Side-chain changes in a minibinder against a bacterial antibiotic biosynthesis monooxygenase

The covered surface of this bacterial antibiotic biosynthesis monooxygenase consisted mainly of two helical stretches, where nonpolar side chains lay among charged and polar ones. A 92-residue minibinder rested its first and third helices against them. Every structure and binding outcome described here was computed, and none was measured.

Target sequence: MLTKAVFATLVAREGKEAEVEVFLRSAKTIIEGEPGTRTWYAVKINSREYGIFDTFDDEKGMQTHLHGRVAEALAAQAPELFSEDPIISTYDILANT

Starting binder sequence: QNFFDFRGLSEEEIETRIRLFRAFLAALETAIIVEIKGFLRKNVDDLDDGASPEELIARFREVLGRGNEEARELVARLREMAARNLEDFLRQ

The starting design served as the first lead. Each candidate was made from the current lead and compared with it.

Per the model, V34->K + E35->M probably impaired recognition of the target severely. In the binder's first helix, V34 had nestled against target R69, E72 and A73, while E35 formed a salt bridge with R69. The candidate could not be placed reliably. Removing an acid and adding a positive charge beside that arginine may both have hurt.

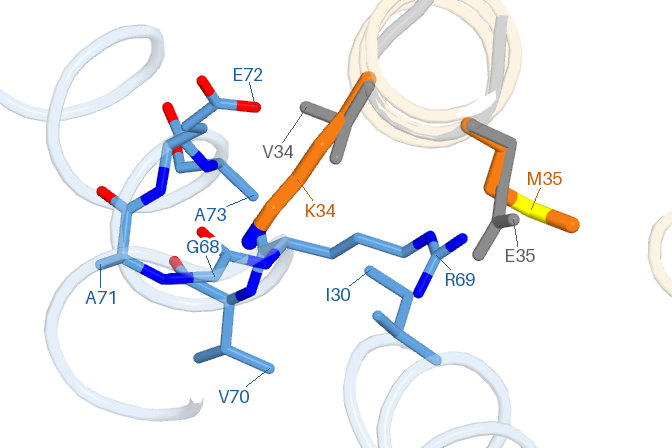
V34->K + E35->M is overlaid on the lead's pose near target R69, E72 and A73, with old side chains gray, new ones orange and target residues blue. In every panel, a dashed line is a polar contact in that particular model; the text follows the consensus of the predictions, so the two can differ.

For predicted binding, A23->W was strongly detrimental. This first-helix alanine had sat against target E19, and with tryptophan no dependable complex emerged. The large ring probably lacked room where a methyl group had fitted.

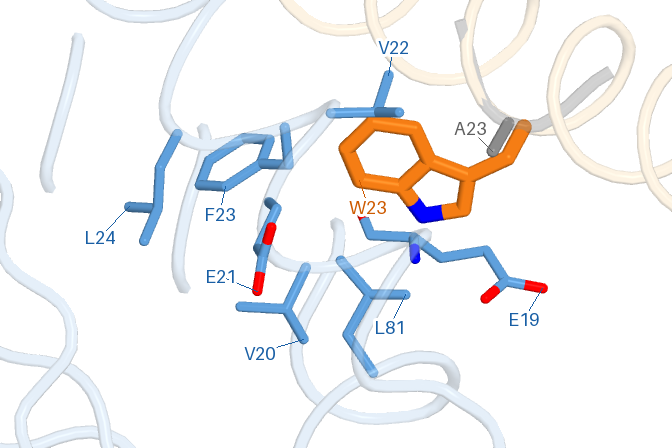
A23->W is overlaid on the lead's pose beside target E19, V22 and F23.

The F24->R + E35->D + R84->E candidate was predicted to bind far less tightly than the current lead. Binder F24 had grazed target V22, E35 had paired with target R69, and third-helix R84 with target E32. The new arrangement was uncertain, but a shortened acid, a reversed charge facing E32 and an arginine near a nonpolar residue were all plausible liabilities.

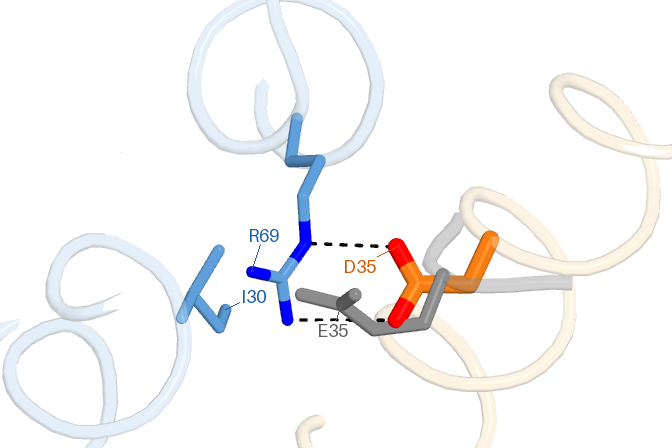
E35->D is shown with target I30 and R69.

With T30->I + N85->I, affinity was expected to decrease sharply. Binder T30 had rested on target A73, and N85 in the third helix had hydrogen-bonded to target T29. No trustworthy pose remained. An isoleucine side chain cannot supply that bond, although either change could have caused the loss.

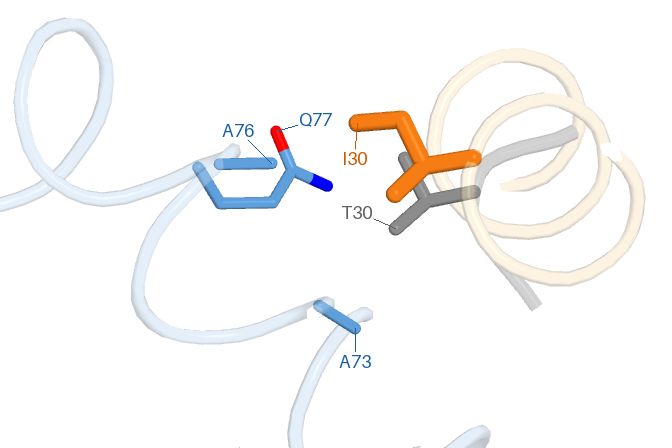
T30->I is shown with target A73, A76 and Q77.

According to the model, K37->Y + D88->Y + F89->V probably weakened recognition greatly. Binder K37 and D88 had only brushed target E72 and K28, respectively, whereas F89 leaned on target V22. The candidate had no reliable placement. It gave up complementary charges and nonpolar bulk together, so their effects could not be separated.

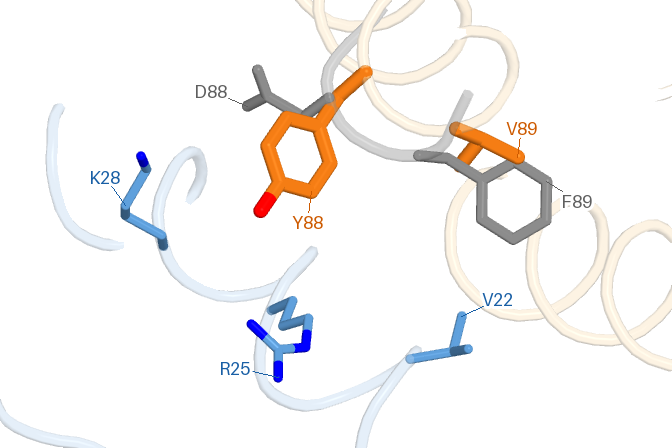
D88->Y + F89->V is overlaid on the lead's pose near target V22, R25 and K28.

For computed binding, A58->S was neutral. Neither residue at this second-helix position made lasting contact with the target, which probably explained the tolerance. The change was not kept.

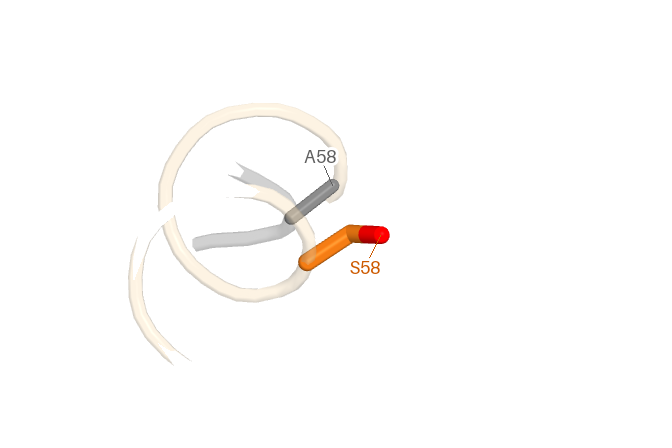
A58->S is shown with no target residue near enough to draw.

The F24->I candidate was predicted to bind about as tightly as the current lead. Isoleucine settled against target V22, which phenylalanine had only grazed, and binder R84 gained contact with target T29. The added contacts brought no clear advantage, and the lead retained F24.

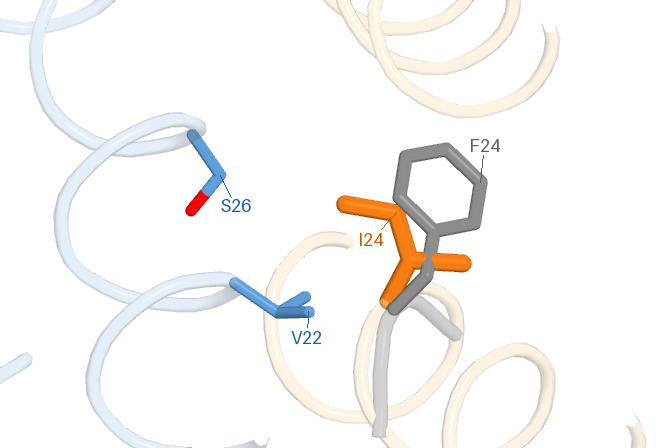
F24->I is shown with target V22 and S26.

With A23->H + A26->H, affinity was expected to fall steeply. In the first helix, A23 had lain against target E19 and A26 had lightly touched target Q77. The model found no convincing arrangement for the candidate. Crowding at position 23 would fit the tryptophan result, though the other histidine may have contributed.

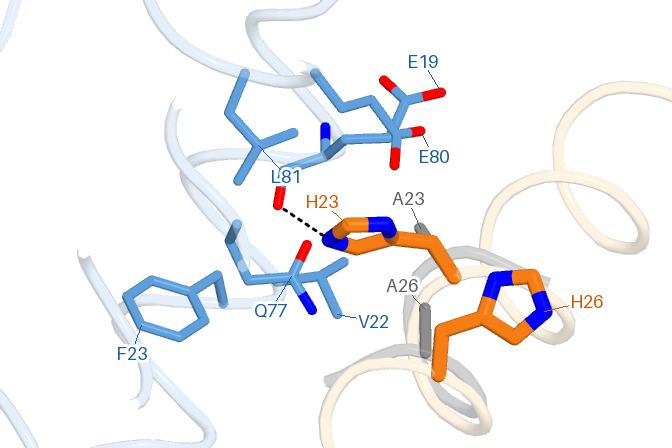
A23->H + A26->H is shown with target E19, V22, F23 and Q77.

Per the model, F89->I probably impaired recognition. The third-helix phenylalanine had covered target V22, and its replacement left the pose uncertain. Since isoleucine is also nonpolar, this isolated change suggested that the ring's size or shape mattered, consistent with the earlier candidate containing F89->V.

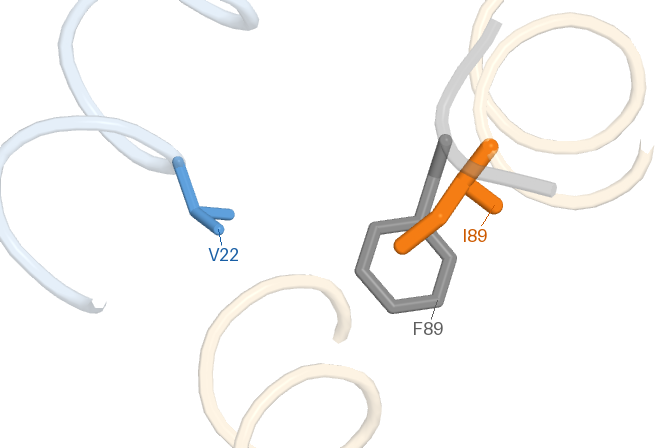
F89->I is shown with target V22.

For modelled binding, F6->L + A26->P + L47->F was highly detrimental. Binder loop residues F6 and L47 had no persistent target contacts, and A26 had just reached target Q77. No credible complex resulted. Proline lacks the backbone hydrogen used in helical bonding and may have distorted the first helix, but it was not tested alone.

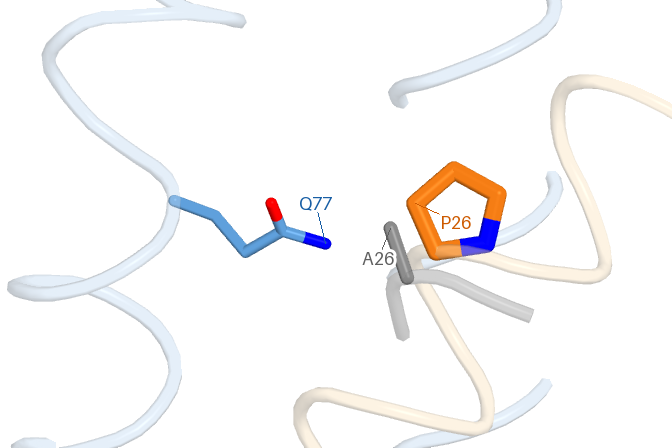
A26->P is shown with target Q77.

The G38->F + E62->K candidate was predicted to bind far more tightly than the current lead. Glycine in the first helix had made no steady contact, whereas phenylalanine lay across target G68, R69 and E72. The binder also gained hydrogen bonds to target Q77 from T30 and the A26 backbone, and a salt bridge from K37 to target E72. Position 62, in the second helix, engaged the target neither before nor after. The new ring was therefore the likelier cause, though it was not isolated. Both changes were carried forward.

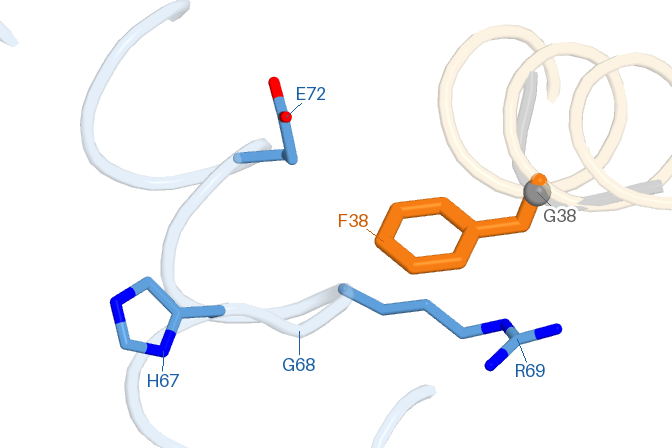
G38->F is shown with target H67, G68, R69 and E72.

With A31->F, affinity was expected to increase. This first-helix alanine had contacted only target I30, while phenylalanine reached target F23, S26, A27, I30 and A73. The ring apparently filled a largely nonpolar space between the two target helices. This candidate became the lead.

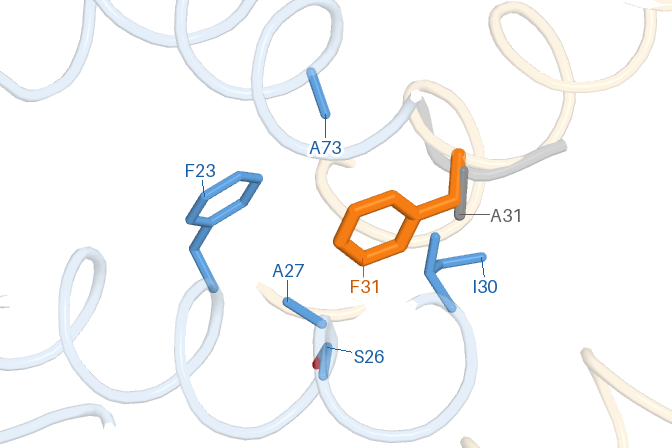
A31->F is shown with target F23, S26, A27, I30 and A73.

In the model, D49->E + G50->S probably left recognition intact. Neither binder loop position had held a steady contact. The longer E49 approached the like charge of target E72 without evident cost, while S50 remained unengaged. Neither change was kept.

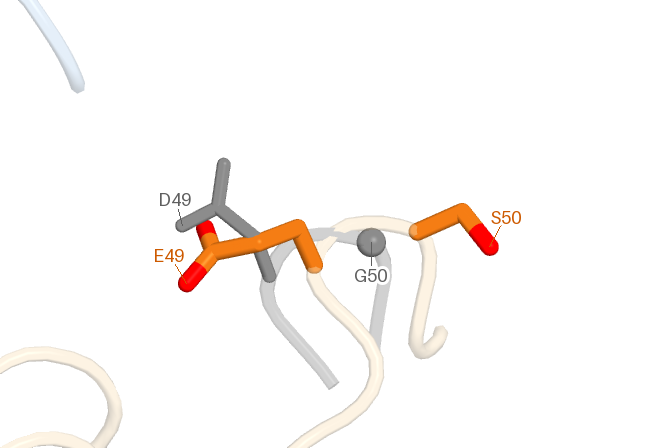
D49->E + G50->S is shown with no target residue near enough to draw.

For predicted binding, F24->L + A27->S + L28->I was beneficial. Along the first helix, L24 pressed against target V22, where phenylalanine had skimmed V22 and S26. Binder S27 preserved the alanine's contact with target F23, and position 28 still had no steady target partner. A better fit at position 24 was possible, but isoleucine had made the same contact in the earlier lead without benefit, so the contacts did not fully explain the gain. All three changes entered the lead.

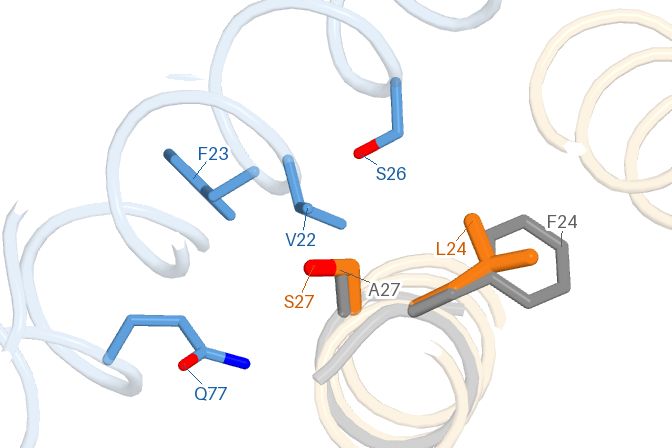
F24->L + A27->S is shown with target V22, F23, S26 and Q77.

The V34->F candidate was predicted to bind far less tightly than the current lead. Valine had contacted target R69, E72 and A73, and phenylalanine traded R69 for A76. The hydrogen bonds from binder A26 and T30 to target Q77 disappeared. New contacts from binder F38 to target H67, M81 to target I30 and N85 to the backbone of target S26 did not compensate. The larger side chain probably shifted the first helix out of its favored position.

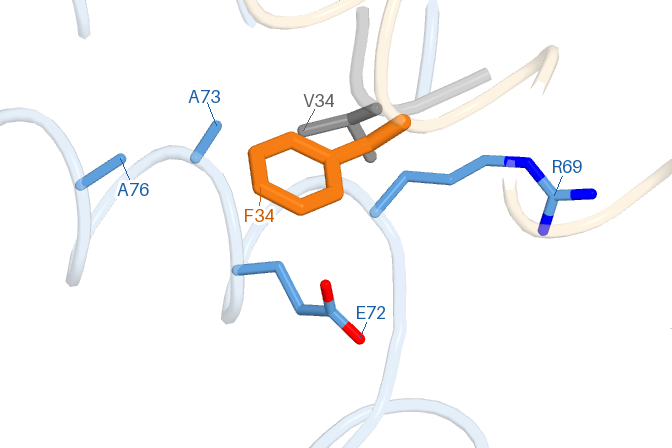
V34->F is shown with target R69, E72, A73 and A76.

With F38->D + N85->T, affinity was expected to decrease. Aspartate scarcely reached target R69, whereas the ring had covered G68, R69 and E72, and binder S27 lost its contact with target F23. Threonine retained the asparagine's contact with target S26 and hydrogen bond to target T29. Loss of the ring thus seemed the likelier cause, despite the placement of an acid near an arginine. The lead was unchanged.

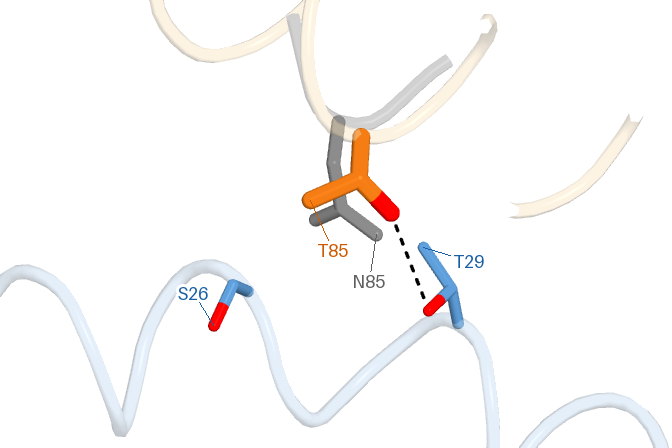
N85->T is shown with target S26 and T29.

The best design overall carried F24->L + A27->S + L28->I + A31->F + G38->F + E62->K. It had a confidently modelled interface and was predicted to bind far better than the start.

Final binder sequence: QNFFDFRGLSEEEIETRIRLFRALLASIETFIIVEIKFFLRKNVDDLDDGASPEELIARFRKVLGRGNEEARELVARLREMAARNLEDFLRQ

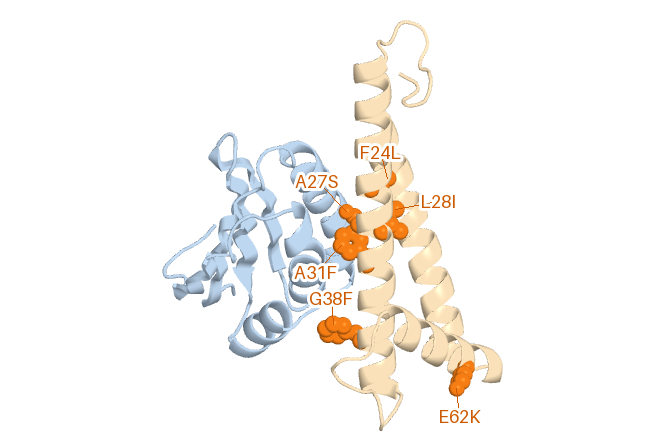
The final complex is shown with the target pale blue, the binder pale orange and side chains that differ from the start as orange spheres.

Taken together, the predictions favored a binder whose first helix carried most of the interface. They preferred phenylalanine at position 31, between the target helices, and probably at 38, over target G68, R69 and E72. Other binder positions appeared to need compact side chains, namely alanine at 23 and valine at 34, while leucine at 24 suited target V22. On the third helix, the aromatic F89 was preferred to isoleucine against that same valine.

Around this core, the favored design paired binder R19 with target E19, E35 with target R69, K37 and R41 with target E72, R84 with target E32, and D88 with target K28. Binder T30 and the A26 backbone hydrogen-bonded to target Q77, as did N85 to target T29. The predictions argued against bulky rings at binder positions 23 and 34 and against removing the ring at 89. Less directly, because the changes came in groups, they also discouraged an acid at 38, proline within the first helix, and loss of the complementary charges and hydrogen bonds.